# Substitutions in a nanobody against ClpS

A methionine on a helix of the target lay within reach of all three binding loops (CDRs) of the starting nanobody, which makes it a useful landmark for the site. The target was ClpS, the bacterial adapter protein of the ATP-dependent Clp protease, and the binder was a VHH of 115 residues. Every structure and binding outcome here came from computation rather than experiment.

Target sequence: MAERETLKTEPPRLYQVVMLNDDYTPMEFVIMVLQEYFKHDLEAATLIMLKIHHEGRGVCGVFTKDLAATKVELVLAAARRAGHPLQCIMEAA

Starting design: QLQLVESGGGLVQAGGSMRLSCAASRNVIKSLVGWHRQAPGKQRELVAKIIYDVTDYADSVKGRFTISRDNTKNTVYLQMNSLKVEDTAVYYCAAQLEFGGPPYWGQGTQVTVSS

The predicted pose of the binder on its target:
């Protein structure tokens, strides 16, 4: 019965998943990823893609640490399977 | 290889309207397509851009110009209303497929607005 209280009181830390601009990944692929893996509708995904294009980076979503890491892994795997150099990272929110 | 051909330019009186067309050699629905213009002695400037249903305009043309596309014809349009003499320029269509990749340009179409 020990340690029950300490394990249950710490708030979860949040992380943002960030997509980075490059010269070779098609804009349509980025939009598809944002819709499929981050559940943005077409308009929202397009605006995030344009932010990545214009500013060099854009936030795709905010998640708990393990989920953010999973999202990054899924994006990188999808990009490499499609032959794109798209980079994706996670950062403390 | 993407080819873009502009048409619809010509002479128009101030206050008039004109529609430009940009015919693409393949589907550009998923590409960032823009209209740019270059007046004599000036730098080329963005006028309007579209990708999917998201549009944006230069401040100088907001409320007067509308960018649109017909996905069945691979064509992007620029409807220009309330034309002013300062809208006189060569108008160019451009399409960008990759983030930092080079745009494809058309040859341009002349628009001349007379007072």
């Amino acid at each position: 019965m020990a340690e029950r209280e300490t394990l249950k009181t710490e708030p979860p830390r949040l992380y943002q998943v960030v997509m980075l601009n490059d010269d070779y990944t098609p804009m349509e692929f980025v939009i598809m990823v944002l819709q499929e893996y981050f559940k943005h509708d077409l308009e929202a995904a397009t605006l995030i893609m344009l932010k990545i294009h214009h500013e060099g980076r854009g936030v795709c979503g905010v998640f708990t640490k393990d989920l953010a890491a999973t999202k990054v892994e899924l994006v990188l795997a999808a990009a490499r399977r499609a032959g794109h150099p798209l980079q994706c990272i996670m950062e403390a929110a | 290889q993407l080819q873009l051909v502009e048409s619809g330019g010509g002479l128009v009186q101030a206050g008039g309207s004109m529609r430009l067309s940009c015919a693409a050699s393949r589907n550009v629905i998923k590409s960032l397509v823009g209209w740019h213009r270059q007046a004599p002695g000036k730098q080329r400037e963005l006028v309007a851009k579209i990708i999917y249903d998201v549009t944006d305009y230069a401040d100088s043309v907001k409320g007067r110009f509308t960018i649109s596309r017909d996905n069945t014809k691979n064509t992007v349009y620029l409807q220009m209303n309330s034309l002013k003499v300062e809208d006189t320029a060569v108008y160019y269509c451009a399409a960008q497929l990759e983030f930092g990749g080079p745009p494809y340009w058309g040859q341009g179409t002349q628009v001349t607005v007379s007072s």

Residues are numbered sequentially along each chain, without an antibody numbering scheme, and all substitutions were in the binder.

The landmark, target Met27, touched binder Leu32 in CDR1, Ile51 in CDR2 and Gln96 in CDR3. The CDR3 backbone formed hydrogen bonds with the target backbone at Asp22, Asp23, Thr25 and Met27, while binder Phe99 sat in a pocket whose lining included target Val30, Met49 and Ile52. CDR2 lay against the target's helices, where binder Lys49 hydrogen-bonded to target His54.

## L32F

Predicted target engagement with L32F was greatly reduced relative to the starting design. Binder Leu32 had rested against target Met27 and Leu50, but with phenylalanine there, the nanobody could not be placed reliably on the target. That left no trustworthy new contacts to explain the loss, and the starting design was kept.

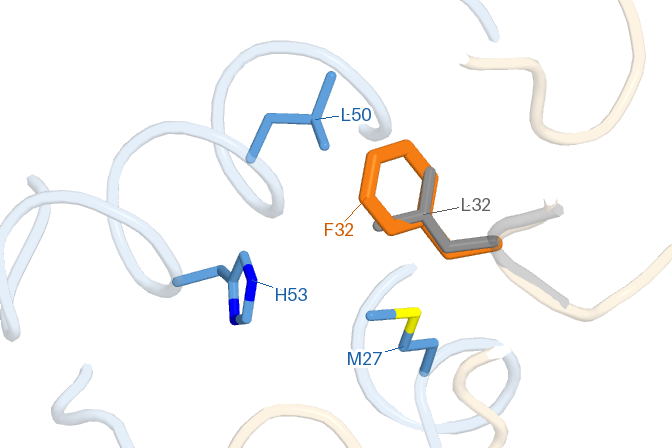
L32F beside target Met27, Leu50 and His53, with the old side chain in gray, the new one in orange and the target's residues in blue. The close-ups each come from a single predicted structure, whose polar contacts are dashed; the text goes by what most predictions agree on, which may be fewer bonds.

## K30G

The predicted effect of K30G was much stronger binding. Binder Lys30, in CDR1, had lain against target Glu28 and formed a salt bridge with it, whereas glycine only grazed Glu28 and Met27. Elsewhere, binder Ile51 gained contact with target Thr46, and binder Phe99 reached target Leu86.

A surface salt bridge is often worth less than it appears, because both charges must shed water and a flexible side chain must hold still. Removing the lysine may also have let the neighboring loops settle more closely. This variant became the best design so far.

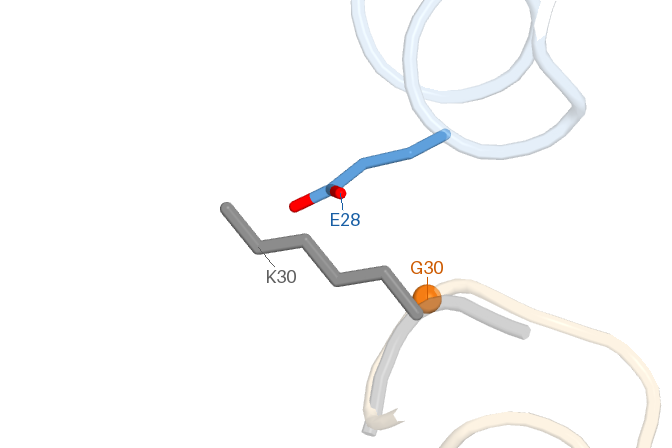
K30G beside target Glu28.

## L32F on the K30G background

With L32F added to K30G, recognition of the target was predicted to deteriorate sharply. The packing of binder Leu32 against target Met27 and Leu50 again gave way to a complex too uncertain to interpret. Whatever freedom glycine had brought to CDR1 did not seem to accommodate phenylalanine, so leucine stayed.

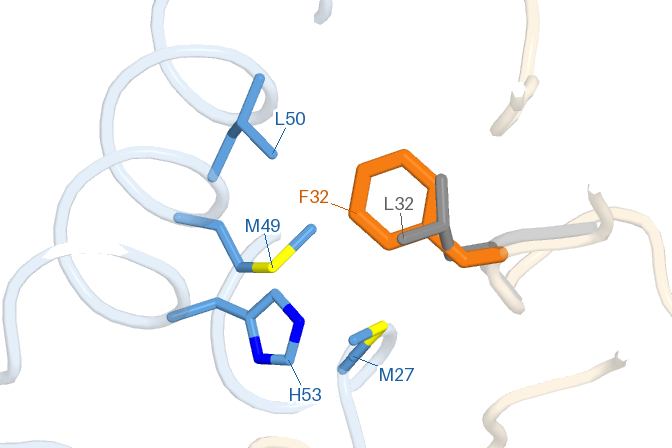
L32F near target Met27, Met49, Leu50 and His53.

## L97P

Modelled engagement with L97P fell far below that of the best design so far. Binder Leu97 had contributed a hydrogen bond between its backbone and that of target Met27, and the proline variant had no dependable binding geometry. Proline restricts backbone angles and lacks an amide hydrogen, so it may have disturbed this particular version of CDR3, although no contacts were available to confirm that. The substitution was dropped.

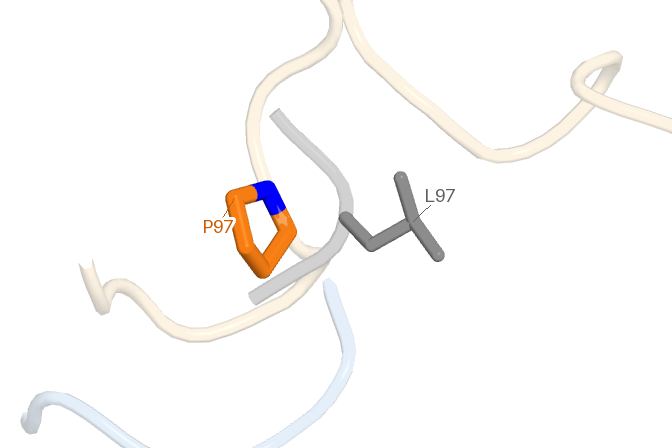
L97P laid onto the earlier design's pose, with no target residue close enough to be drawn.

## F99W

The expected effect of F99W was much weaker binding. Binder Phe99 had filled the pocket between the target's loop residues Asn21 and Asp22 and its helical residues Val30, Met49 and Ile52. Tryptophan kept those contacts and reached target Leu20, but the backbone hydrogen bond to target His53 was lost. Next door, binder Gly100 switched its backbone partner from target Asp22 to Asp23.

The larger ring probably entered the pocket at the cost of shifting the loop that carried it. Phenylalanine was retained.

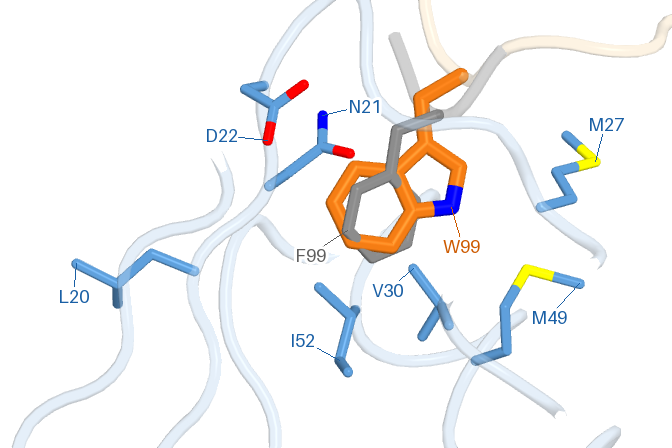
F99W among target Leu20, Asn21, Asp22, Met27, Val30, Met49 and Ile52.

## G101R

With G101R, recognition was expected to deteriorate. Arginine preserved the backbone hydrogen bond between binder Gly101 and target Asp23 and added packing against target Tyr24. Its CDR3 neighbors also gained contacts, but binder Ile51 lost target Met27 and binder Phe99 lost target Leu86.

Glycine can adopt backbone angles that are costly for other residues, so the added packing may have come with strain in the loop. The mixed contact changes did not settle the cause, and glycine stayed.

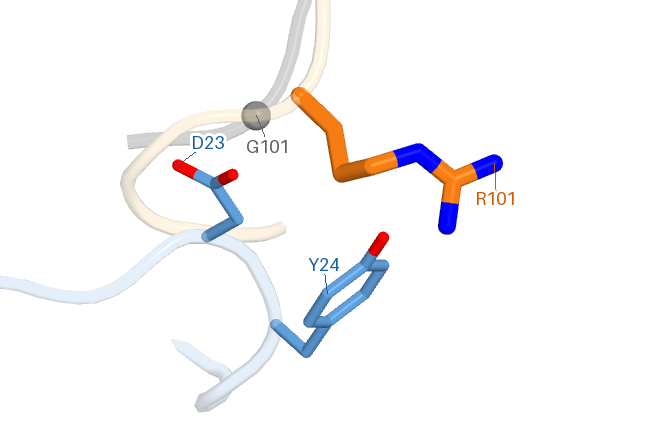
G101R beside target Asp23 and Tyr24.

## L32Y

Computed engagement with L32Y was comparable to that of the best design so far. Tyrosine covered target Met27 and Leu50, as leucine had. Binder Glu98 gained contact with target Thr25, binder Phe99 exchanged packing on target His53 for Met27, and the hydrogen bond from binder Lys49 to target His54 disappeared.

Gains and losses may have cancelled, and the substitution was not carried forward. Because tyrosine was tolerated, ring size alone could not account for the phenylalanine results, and the contacts left that difference unexplained.

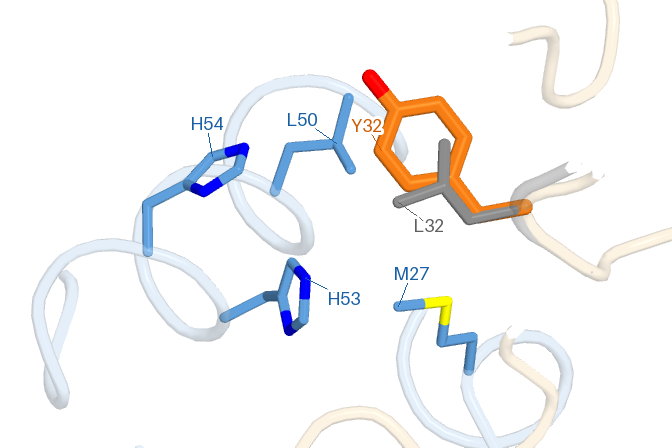
L32Y near target Met27, Leu50, His53 and His54.

## L32D

The predicted effect of L32D was a large weakening of binding. Aspartate still touched target Met27 but no longer reached Leu50, while binder Glu98 picked up contact with target Thr25. Placing a carboxylate against nonpolar side chains strips away its water without offering a polar partner. That cost, together with the lost packing, probably explained the result. Binder Leu32 remained.

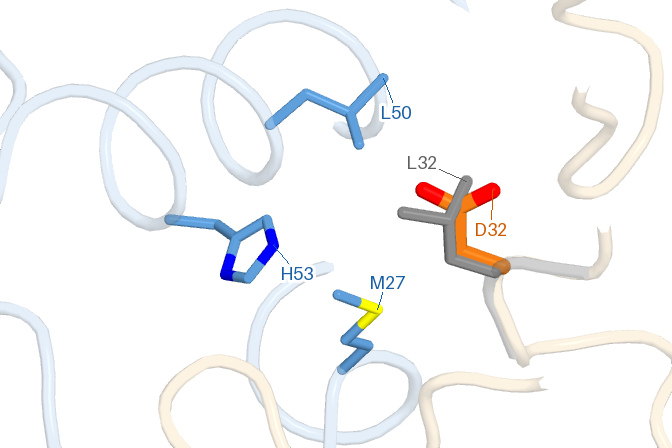
L32D near target Met27, Leu50 and His53.

## F99S

With F99S, recognition was predicted to deteriorate severely. The ring of binder Phe99 had contacted nonpolar target residues including Val30, Met49, Ile52 and Leu86, whereas the serine variant yielded no credible docked arrangement. A small hydroxyl-bearing side chain would presumably leave most of that pocket empty. The variant was set aside.

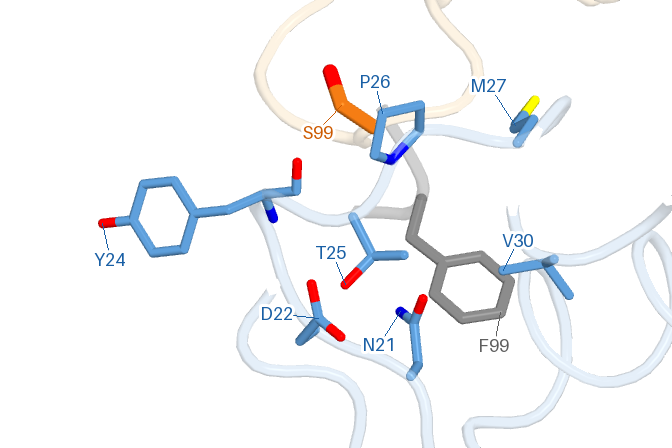
F99S laid onto the earlier design's pose, near target Asn21, Asp22, Thr25, Met27 and Val30.

## F99N

Predicted engagement with F99N was far below that of the best design so far. As with serine, the nanobody's position became uncertain, so no new contacts could be compared with those of binder Phe99. Asparagine is larger than serine, but its amide needs hydrogen-bond partners, which the nonpolar wall of the pocket was unlikely to provide. Phenylalanine again stayed.

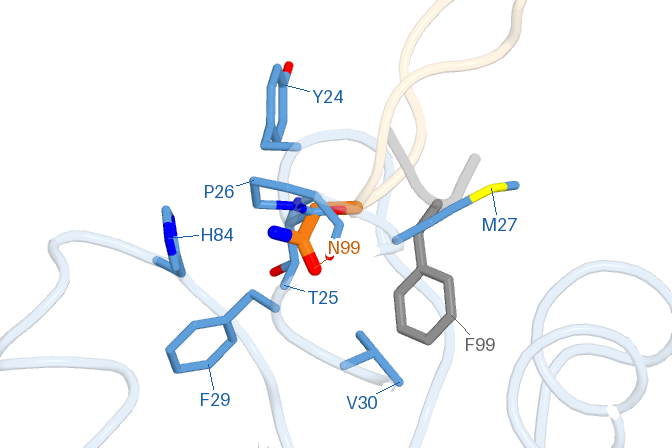
F99N laid onto the earlier design's pose, near target Tyr24, Thr25, Pro26, Met27, Phe29, Val30 and His84.

## F99L

The expected effect of F99L was much stronger binding. Leucine kept the packing against target Asn21, Val30, Met49 and Ile52, along with the backbone hydrogen bonds to Thr25 and His53. It gave up the ring's packing on target Asp22, Thr25, His53 and Leu86. Binder Gly100 gained a backbone hydrogen bond to target Asn21 and binder Glu98 met target Thr25, while binder Ile51 lost target Met27.

A side chain can touch fewer residues and still fit better. Leucine probably filled the nonpolar core without crowding it, letting the adjacent backbone sit more comfortably. K30G+F99L became the best design so far.

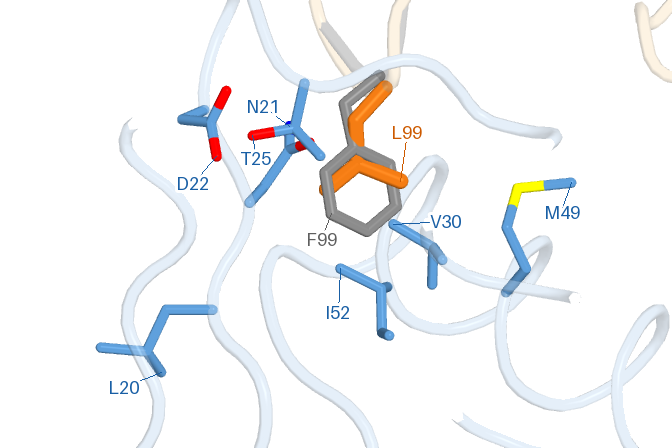
F99L among target Leu20, Asn21, Asp22, Thr25, Val30, Met49 and Ile52.

## L99H

With L99H, modelled recognition deteriorated greatly. Where binder Leu99 had nestled against target Val30, Met49 and Ile52, histidine gave no reliable complex. Its imidazole ring is flat and polar, so it plausibly matched neither the shape nor the chemistry of that surface. Leucine was kept.

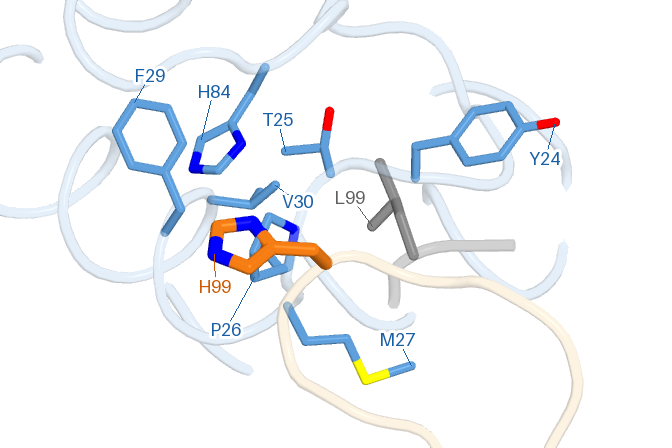
L99H laid onto the earlier design's pose, near target Tyr24, Thr25, Pro26, Met27, Phe29, Val30 and His84.

## E98N

Computed engagement with E98N improved relative to the best design so far. Binder Glu98 had lain against target Tyr24 and Thr25. Asparagine preserved that packing and added a hydrogen bond to the backbone of target Asp23. The backbone of binder Gly101 still bonded to Asp23, though no longer in a backbone-to-backbone pairing.

An amide can donate a hydrogen bond, which a charged carboxylate cannot. Removing a negative charge near target Asp22 and Asp23 may also have helped. The substitution was carried forward, giving K30G+E98N+F99L.

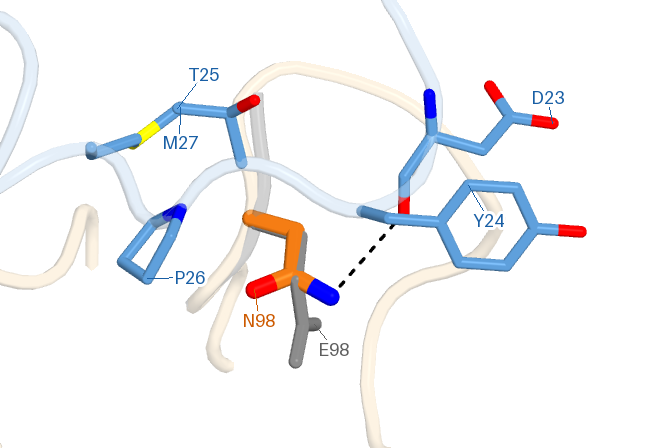
E98N beside target Asp23, Tyr24, Thr25, Pro26 and Met27.

## L97P on the K30G+E98N+F99L background

The predicted effect of L97P here was that binding became neither stronger nor weaker. Proline kept the backbone hydrogen bond that binder Leu97 had made with target Met27, which makes chemical sense because its carbonyl can still act as an acceptor.

The same substitution had fared far worse beside binder Glu98 and Phe99, suggesting that tolerance for proline depended on the rest of the loop. With no predicted gain, it was not adopted.

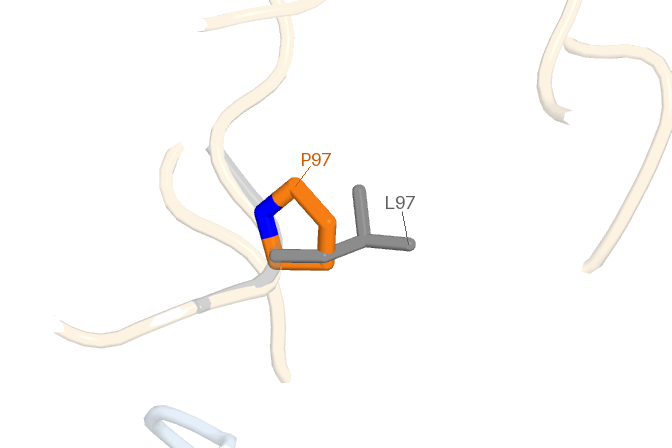
L97P, with no target residue close enough to be drawn.

## L97Q

With L97Q, recognition was predicted to continue essentially unaltered. Glutamine, like leucine, met target Met27 through a backbone hydrogen bond. The similar results for nonpolar, cyclic and polar residues suggested that the side chain at binder position 97 contributed little in this background. Leucine stayed.

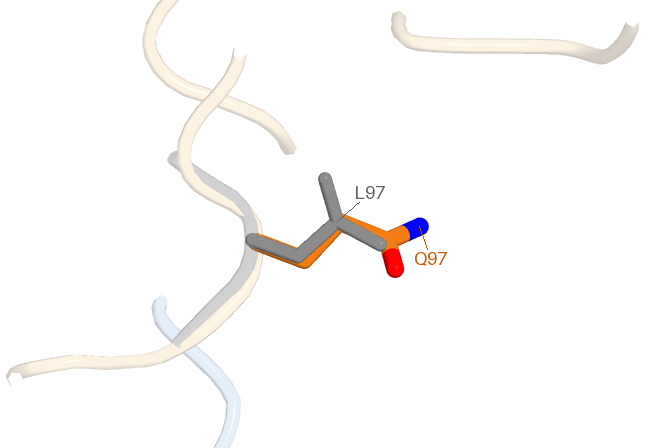
L97Q, with no target residue near enough to appear.

## L32Y on the K30G+E98N+F99L background

Modelled engagement with L32Y was again comparable to that of the best design so far. Tyrosine reproduced leucine's contacts with target Met27 and Leu50, and binder Lys49 once more lost its hydrogen bond to target His54. Either that bond was worth little or the ring's packing made up for it. The substitution was not retained.

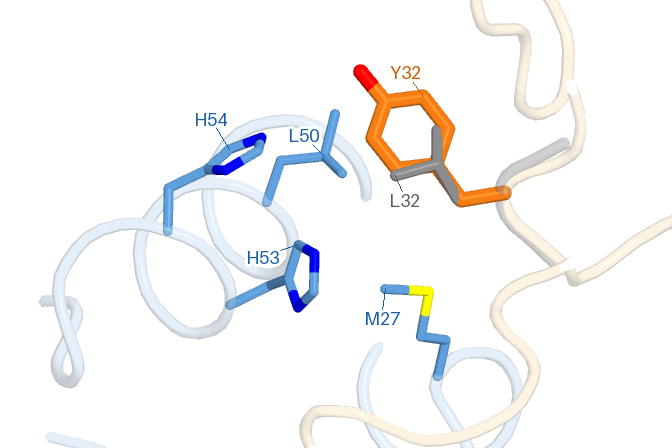
L32Y beside target Met27, Leu50, His53 and His54.

## L99Y

The expected effect of L99Y was much weaker binding. Tyrosine retained leucine's contacts, added packing on target Asp22, Thr25, Met27 and Leu86, and hydrogen-bonded to the backbone of target Leu20. Its own backbone gained a bond to target Asn21, while binder Gly100 lost one.

The contacts alone did not explain so large a drop. Crowding by the ring and the cost of burying a hydroxyl were both plausible causes. Binder Leu99 was kept.

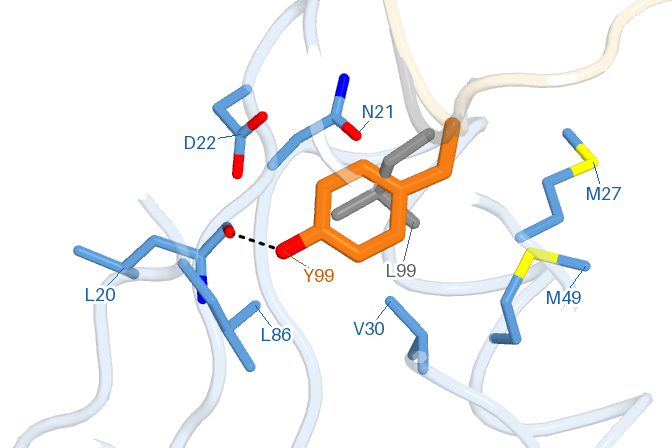
L99Y among target Leu20, Asn21, Asp22, Met27, Val30, Met49 and Leu86.

## L99W

With L99W, recognition was predicted to deteriorate sharply. Tryptophan reached beyond leucine's contacts to target residues including Met19, Leu20 and Leu86. Around it, binder Asn98 lost its hydrogen bond to target Asp23, binder Gly100 traded its bond to target Asn21 for one to Asp23, and binder Gln96 came away from target His53.

As with F99W, the bulky ring appeared to gain pocket contacts by displacing the surrounding loop. The variant was set aside.

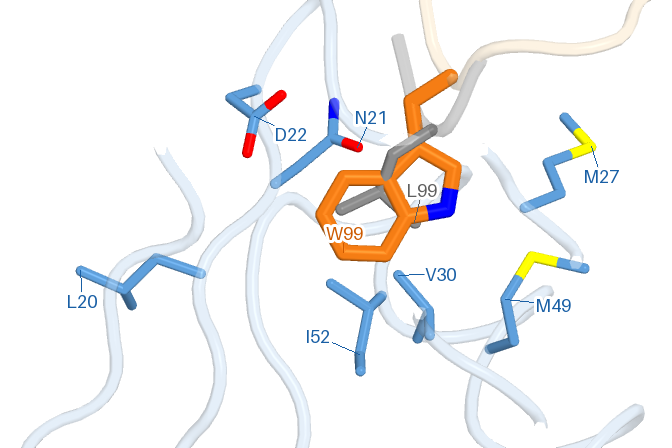
L99W among target Leu20, Asn21, Asp22, Met27, Val30, Met49 and Ile52.

## The resulting design

The best design overall was K30G+E98N+F99L. Its predicted binding ranked far above that of the starting design, and its interface was modelled with confidence.

Final design: QLQLVESGGGLVQAGGSMRLSCAASRNVIGSLVGWHRQAPGKQRELVAKIIYDVTDYADSVKGRFTISRDNTKNTVYLQMNSLKVEDTAVYYCAAQLNLGGPPYWGQGTQVTVSS

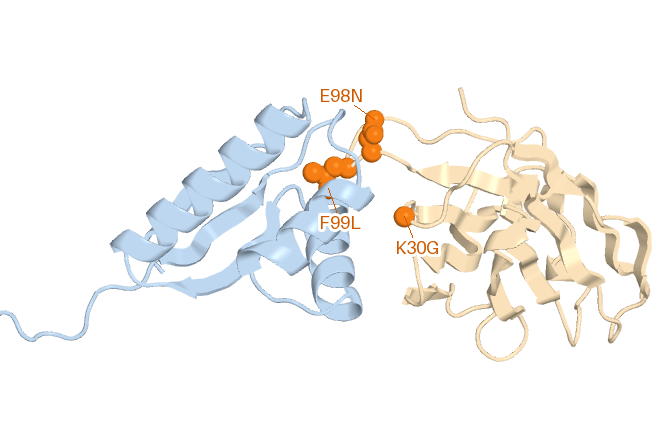
The whole final complex, with ClpS in pale blue, the nanobody in pale orange and the side chains that differ from the start as orange spheres.

## What ClpS wants from a binder

The predictions favored a medium-sized aliphatic side chain at binder position 99, seated against target Val30, Met49 and Ile52. Leucine did far better than phenylalanine, while larger rings (tyrosine, tryptophan) and polar residues (serine, asparagine, histidine) fared very poorly. Around this anchor, binder residues 97 to 101 carried backbone hydrogen bonds to the target. Asparagine was preferred to glutamate at 98, and glycine to arginine at 101. Position 97 was permissive beside Asn98 and Leu99, but proline there was costly in the earlier loop.

In CDR1, the predictions favored glycine over lysine at binder position 30, despite the lost salt bridge. At position 32, they favored leucine or tyrosine covering target Met27 and Leu50, and argued against aspartate and phenylalanine. Binder Ile51, Tyr52 and Val54 supplied further packing on the target's helices, but were never varied. Overall, the models favored a comfortable pocket fit with the surrounding hydrogen bonds intact, and gave no reward for bulk that merely added contacts.